# Mutating a nanobody against a galactitol transporter subunit

The surface covered by this nanobody was a short, hydrophobic beta strand, flanked by loops and helices bearing a mix of nonpolar and charged side chains. It belonged to subunit IIB of the PTS galactitol transporter from Lactobacillus.

Target sequence: MKKKLLYVCCGTGIATSTILNKKVTDIVSDLKIPFEIVQCTVADIPAKVASRRPDLIVSSTMISADIGDVPVVLGQSLLTGIGKEKTVAKIKEILEG

Starting nanobody: QVQLQESGGGLVQPGGSLRLSCAASGFTFSEDNMYWVRQAPEKGLEWVSVINPDGDKTYYADSVKGRFTVSRDNAKNTLYLQMNSLKPEDAAQYYCAKIEDLPNGRESLVRGQGTQVTVSS

Computed backbone of the complex, before any changes:
């Protein structure tokens, strides 16, 4: 089974990215699949995608740069709790599909 | 087709108040989470607030908590943001928004044209 690569990012705050990373890690751990999560900022995303294309990006903010067809889930609901169930289902759908 | 139109922005002094409105059409407003986001010059979009369909659950960014109040009137398809105790750092273009699913698992933020809030003495 191929290891899944995820990027978790936010605009400028490392603390917000760390919190989002923990939330995403818990979700993906339920799938019982091998994975790696890399924390980054939105500014870093174009270079990181060019170097290693992820299977999914979970971001607390919009990514305006051109990153091709990499799936992006907006993870703000994981921080707020509002709409969390849909976001969790979307992450699992993308990684299992 | 989703349409969102913000209004109510303007120029205020520090400590002042504004109430923003967002008229929504082209979707079932009463079934969606609705968002306020803002963008200051040279910055990306910042999430400000979210409110659930029923209006009984809300969340605010730490920078605005206690000063801003989000509300909705589902009978009028209208989203509101009451902004009190405004600070210079609140100056931004404010957008009403919702999340739409695109093909291939991508989410996008659908927003209106925005309304400008300027805070200066």
């Amino acid at each position: 089974m191929k290891k899944k690569l995820l990027y978790v990012c936010c605009g400028t705050g490392i603390a917000t990215s760390t919190i989002l990373n923990k939330k995403v890690t818990d979700i993906v751990s339920d799938l019982k699949i091998p994975f790696e999560i890399v924390q980054c900022t939105v500014a870093d995303i174009p270079a990181k995608v060019a170097s290693r294309r992820p299977d999914l990006i979970v971001s607390s903010t919009m990514i305006s740069a051109d990153i091709g067809d990499v799936p992006v889930v907006l993870g703000q609901s994981l921080l707020t709790g509002i709409g969390k169930e849909k976001t969790v289902a979307k992450i699992k759908e993308i990684l299992e599909g | 087709q989703v349409q969102l139109q913000e209004s109510g922005g303007g120029l205020v002094q520090p400590g002042g108040s504004l109430r923003l409105s967002c008229a929504a059409s082209g979707f079932t407003f009463s079934e969606d989470n609705m968002y306020w986001v803002r963008q200051a010059p040279e910055k990306g979009l910042e999430w400000v607030s979210v409110i659930n369909p029923d209006g009984d659950k809300t969340y605010y960014a730490d920078s605005v908590k206690g000063r801003f109040t989000v509300s909705r009137d589902n009978a009028k398809n209208t989203l509101y943001l009451q902004m009190n105790s405004l600070k210079p750092e609140d100056a931004a273009q404010y957008y009403c928004a919702k999340i739409e699913d695109l093909p291939n698992g991508r989410e996008s933020l659908v927003r209106g044209q925005g309304t400008q809030v300027t805070v200066s003495s």

Every structure and binding outcome here came from computation, not experiment. Residues are numbered sequentially along each chain, without an antibody numbering scheme.

At the start, the nanobody's CDR3 loop lay along target residues V72 to L74, CDR2 covered target T80 and I82, and framework residue W47 met target S60 and Q76. Each design mutated the best nanobody so far, called the template, and was compared with it.

## I to M at position 99

In CDR3, I99 rested against target L74. With methionine there, the design ranked lower and was dropped. It could not be placed reliably on the target, but a flexible chain may have been a poor substitute for compact, branched isoleucine.

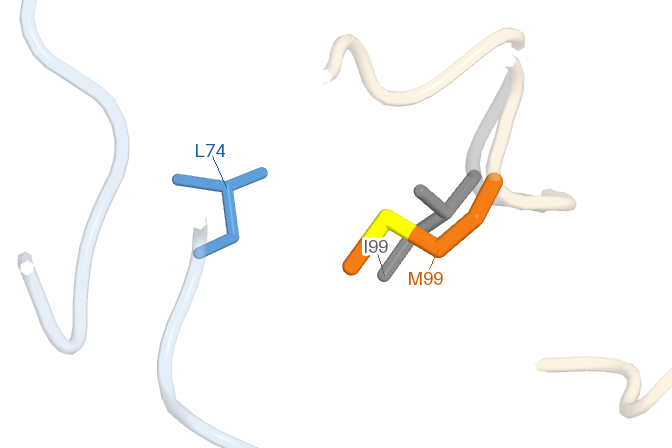
I to M at position 99 beside target L74, with the old side chain gray, the new one orange and target residues blue. In every panel, a dashed line is a polar contact in that particular model; only those that persist from model to model count as bonds in the text.

## G to Y at position 105

G105 in CDR3 only grazed target P71, V72, V73, K90 and I94. Predicted affinity was higher with tyrosine, and this design became the template.

Y105 lay against target P71, E93 and I94, hydrogen-bonded to E93 and made a backbone-to-backbone hydrogen bond with V72. Nearby, binder R106 gained contact with target I67, and binder E107 formed a salt bridge with target K90. The ring probably covered exposed nonpolar surface, while its hydroxyl suited the neighboring glutamate.

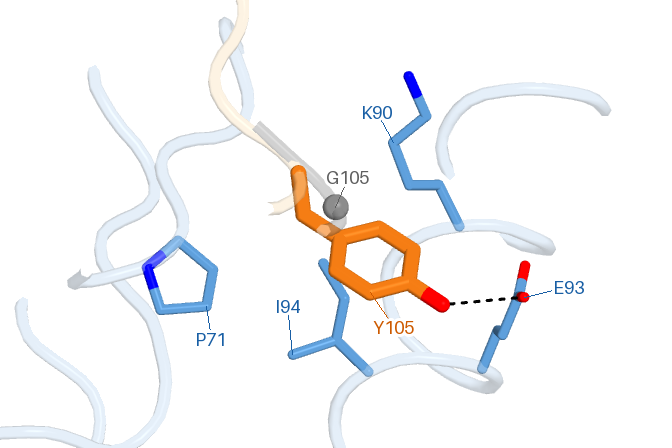
G to Y at position 105, with target P71, K90, E93 and I94.

## E to Y at position 107

Besides that salt bridge, E107 in CDR3 touched target V73 and L74 and hydrogen-bonded to the backbone of V72 and L74. The tyrosine design ranked far lower and was discarded. No dependable pose emerged; losing the charge and adding a bulky ring beside the strand could both have hurt.

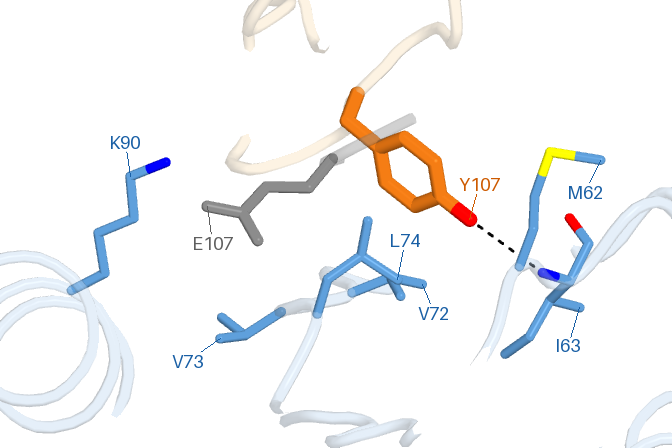
E to Y at position 107, with target V72, V73, L74 and K90.

## I to A at position 99

Alanine replaced I99, the CDR3 partner of target L74. Predicted affinity was lower, so isoleucine stayed. A99 made no consistent contact, although binder L109 now reached target L74. A lone methyl group was probably too short to cover that leucine.

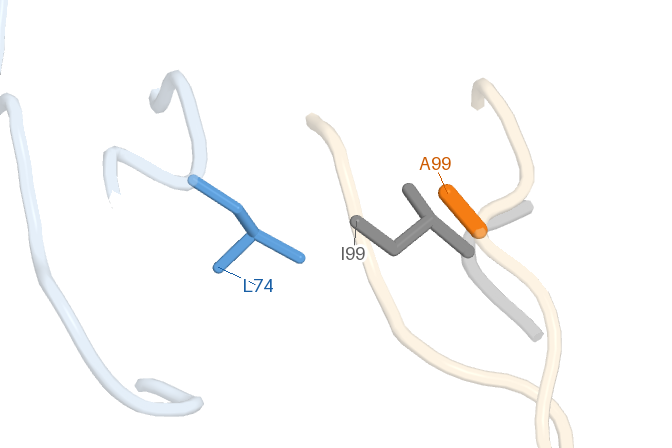
I to A at position 99, next to target L74.

## N to M at position 104

N104 in CDR3 leaned on target D69. Methionine left the ranking about the same, and the template was retained. M104 touched the same aspartate, suggesting that this contact did not depend on a polar side chain.

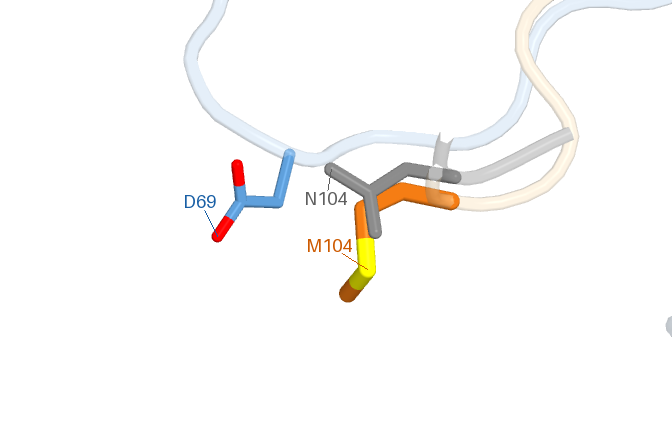
N to M at position 104, next to target D69.

## Y to L at position 35, Y to I at 59, N to D at 104

Y35 in CDR1 brushed target Q76, Y59 in CDR2 rested on target T80, and N104 in CDR3 touched target D69. Mutated together, they gave a design that ranked far lower and was set aside.

Its placement was uncertain, and no single mutation could be blamed. Two aromatic rings were gone, and the new aspartate may have repelled target D69.

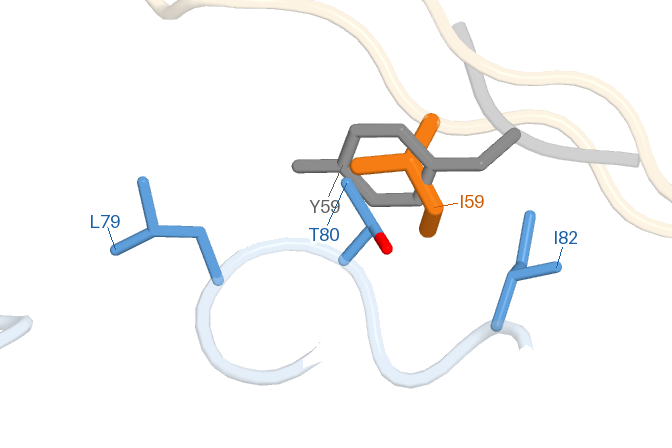
Y to I at position 59, with target L79, T80 and I82.

## V to L at position 50

V50 in CDR2 sat against target T80 and I82. Leucine ranked lower and was not kept. It touched the same two residues, so the contacts did not explain the drop; perhaps the longer side chain fitted less comfortably.

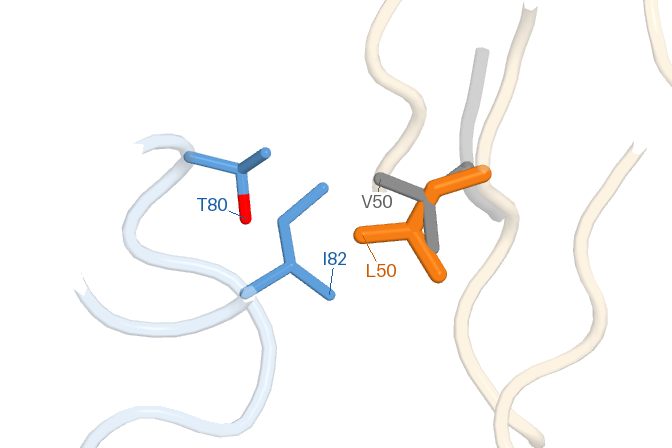
V to L at position 50, with target T80 and I82.

## T to M at position 58, S to E at 108

T58 in CDR2 skimmed target I82, while S108 in CDR3 had only marginal contact with target M62 and L74. The double mutant ranked higher and took over as the template. Both new side chains remained on the fringe of those same residues, leaving no clear structural reason for the gain.

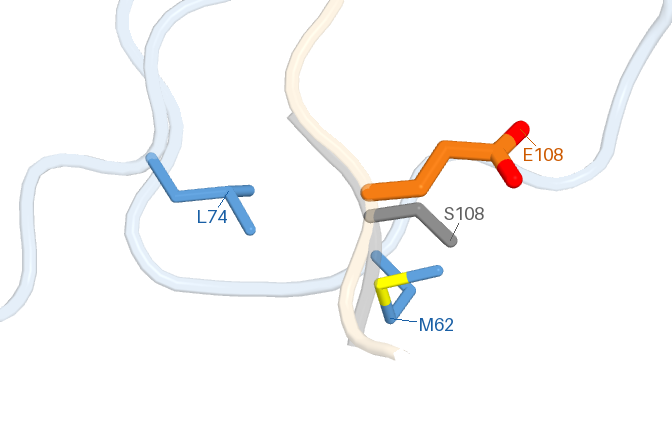
S to E at position 108, with target M62 and L74.

## N to V at position 33, R to I at 106

N33 in CDR1 hardly reached target I82 and G83. R106 in CDR3 lay against target I67 and V72 and hydrogen-bonded to the backbone of G68 and V70. Predicted affinity was lower with this pair of mutations, and neither was kept.

V33 settled against target I82, but I106 traded arginine's contacts for one with target D69. The lost hydrogen bonds were a plausible cause, though this design could not separate the two mutations.

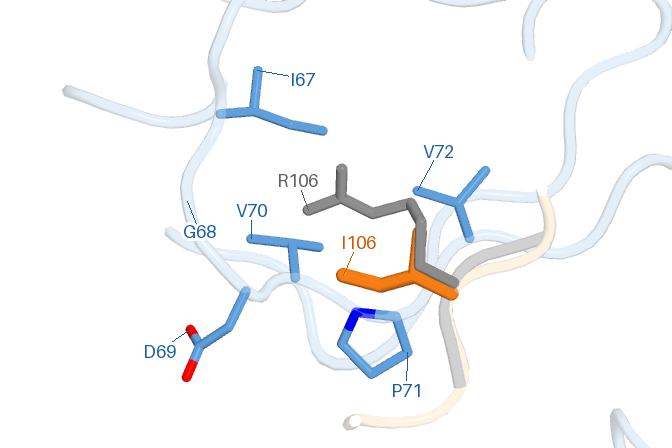
R to I at position 106, with target I67 through V72.

## E to Y at position 107, L to W at 109

In CDR3, E107 held the target strand and paired with target K90, while L109 touched target M62. This combination ranked far lower, leaving the template in place. It had no trustworthy pose. Tyrosine at 107 had already caused a large drop alone, so little could be concluded about tryptophan.

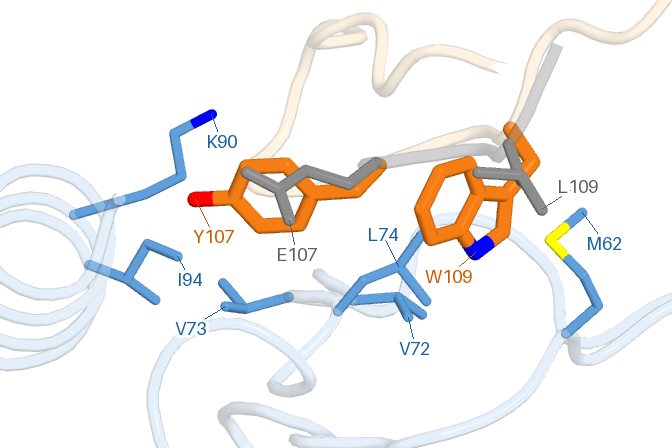
E to Y at position 107 and L to W at 109, overlaid on the template's pose, with target M62, V72, L74 and K90.

## Y to L at position 105

Y105 in CDR3 covered target P71, E93 and I94. Leucine gave lower predicted affinity, and tyrosine remained.

L105 kept the contacts with target P71 and I94 and the backbone bond to V72, but lost E93. Binder R106 also shifted a hydrogen bond from the backbone of target G68 to that of I63. Hydrophobic bulk apparently supplied only part of what tyrosine offered.

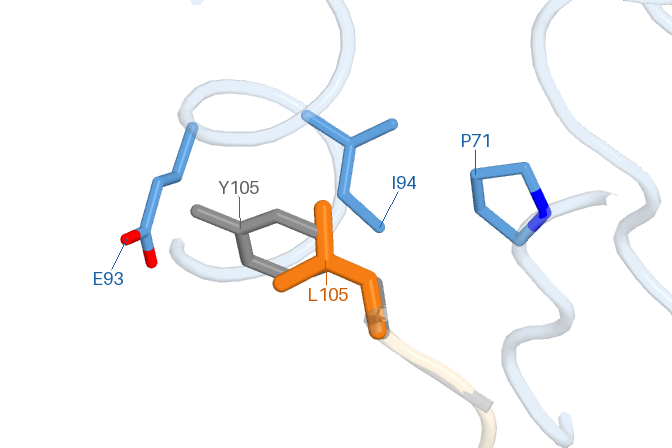
Y to L at position 105, with target P71, E93 and I94.

## Y to L at position 59

Y59 in CDR2 pressed against target T80. Leucine ranked far lower and was dropped. Without a reliable pose the reason was uncertain, but a branched side chain may not have reproduced the ring's broad, flat face.

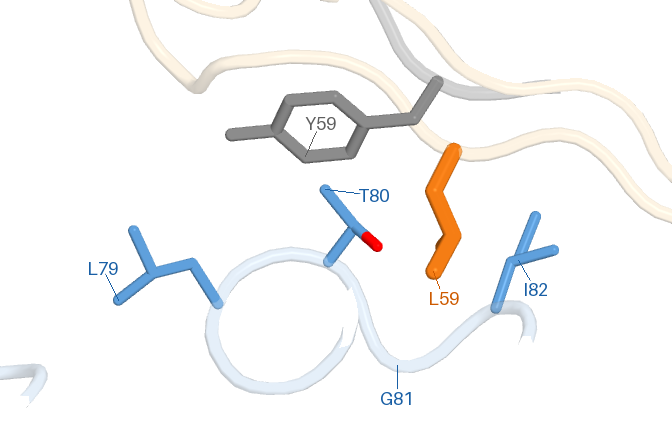
Y to L at position 59, with target L79 through I82.

## N to D at position 33

N33 in CDR1 sat at the edge of target I82 and G83. With aspartate, predicted affinity was higher, and the mutation joined the template. The contacts stayed just as faint and did not account for the gain. Longer-range attraction to target lysines such as K86 was one possibility.

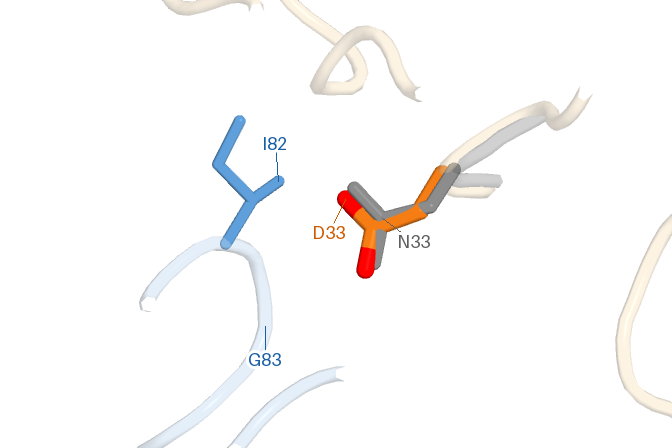
N to D at position 33, with target I82 and G83.

## M to T at position 58

This mutation restored the original CDR2 residue where M58 grazed target I82. Predicted affinity was essentially unchanged, and the template kept methionine. Threonine made the same light contact. The result suggested that E108 had supplied the earlier paired gain, although the template had since acquired D33.

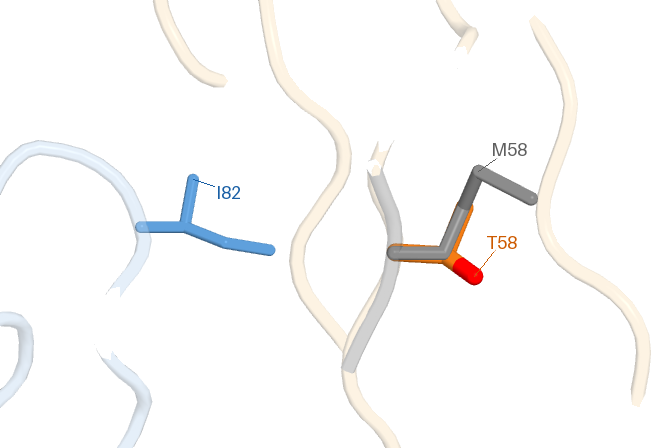
M to T at position 58, next to target I82.

## Y to L at position 59, with D33 present

Leucine again replaced Y59, the CDR2 partner of target T80, this time in the updated template. The design ranked far lower, so tyrosine stayed.

L59 still touched target T80. However, binder W47 gained contact with that threonine and lost its hydrogen bonds to target Q76 and the S60 backbone. The tyrosine may therefore have helped position the framework tryptophan.

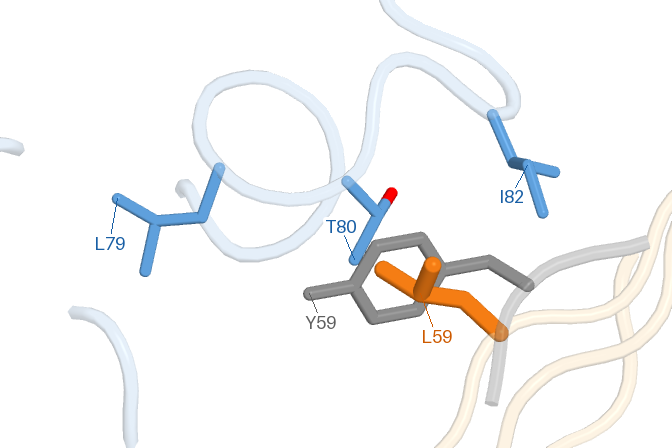
Y to L at position 59, with target L79, T80 and I82.

## R to V at position 106

R106 in CDR3 spanned target I67 and V72 while bonding to the backbone of G68 and V70. Valine ranked lower and was not adopted. It only brushed target V70 and V72. Like isoleucine, it lacked arginine's reach and side-chain hydrogen-bond donors, which probably suited the carbonyls of this target loop.

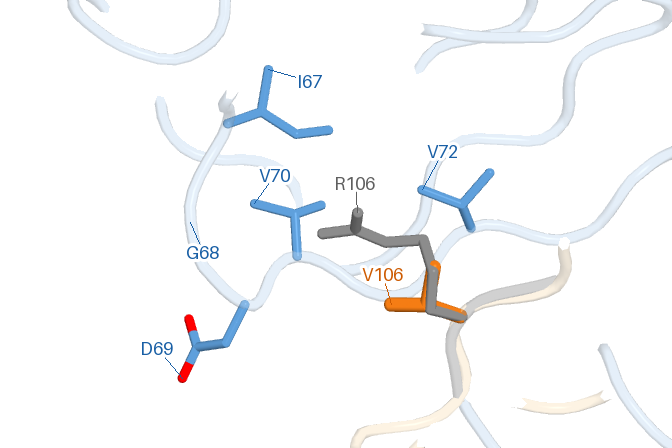
R to V at position 106, with target I67, G68, V70 and V72.

## D to E at position 101, P to R at 103, N to R at 104

Within CDR3, D101 formed a salt bridge with target K90, P103 had no persistent partner, and N104 by now hydrogen-bonded to target D69. The triple mutant ranked higher and became the template.

E101 preserved the salt bridge, R103 added a hydrogen bond to the backbone of target G68, and R104 made no lasting contact. The new bond or extra positive charge near target D69 may have helped, but none of these mutations was tested alone.

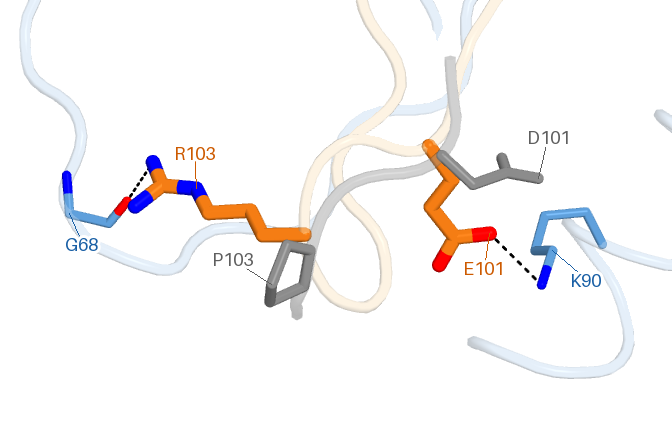
D to E at position 101 and P to R at 103, with target G68 and K90.

## The resulting nanobody

That design was the best overall, ranking far higher than the start, with a confidently predicted interface. Its new residues were D33, M58, E101, R103, R104, Y105 and E108.

Final sequence: QVQLQESGGGLVQPGGSLRLSCAASGFTFSEDDMYWVRQAPEKGLEWVSVINPDGDKMYYADSVKGRFTVSRDNAKNTLYLQMNSLKPEDAAQYYCAKIEELRRYREELVRGQGTQVTVSS

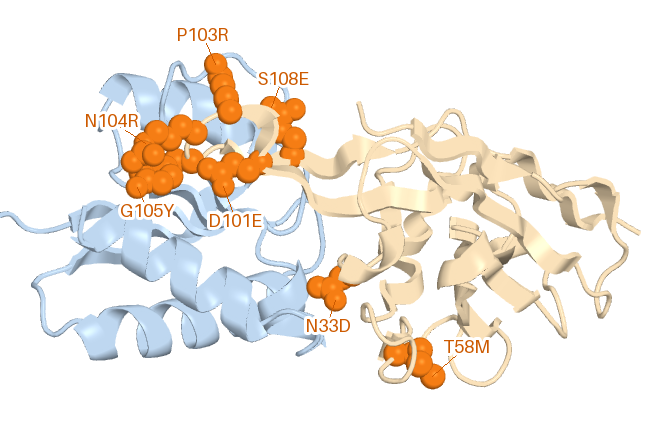
The final complex, with the target pale blue, the binder pale orange and side chains that differ from the start as orange spheres.

## What this target wanted from a binder

The predictions favored a CDR3 whose backbone paired with target V72 through binder positions 105 and 107. Tyrosine suited 105, combining a ring against target P71 and I94 with a hydrogen bond to E93. Around it, the models preferred arginine at 106 for the target loop's backbone, glutamate at 107 along the strand and isoleucine at 99 against target L74. An acidic residue at 101 paired with target K90, and binder E108 and L109 both ended up against target M62.

Outside CDR3, the predictions favored compact valine at 50 and aromatic tyrosine at 59 on the target's T80 and I82 patch, with binder W47 hydrogen-bonded to target S60 and Q76. Aspartate was preferred to asparagine at binder position 33, while 58 and 104 tolerated some variation.

For higher predicted affinity, the mutations to avoid above all were tyrosine at 107 and leucine at 59, followed by aliphatic replacements for Y105 or R106, methionine or alanine at 99, and leucine at 50. Even on this partly hydrophobic surface, the models often favored side chains that could both pack and form hydrogen bonds.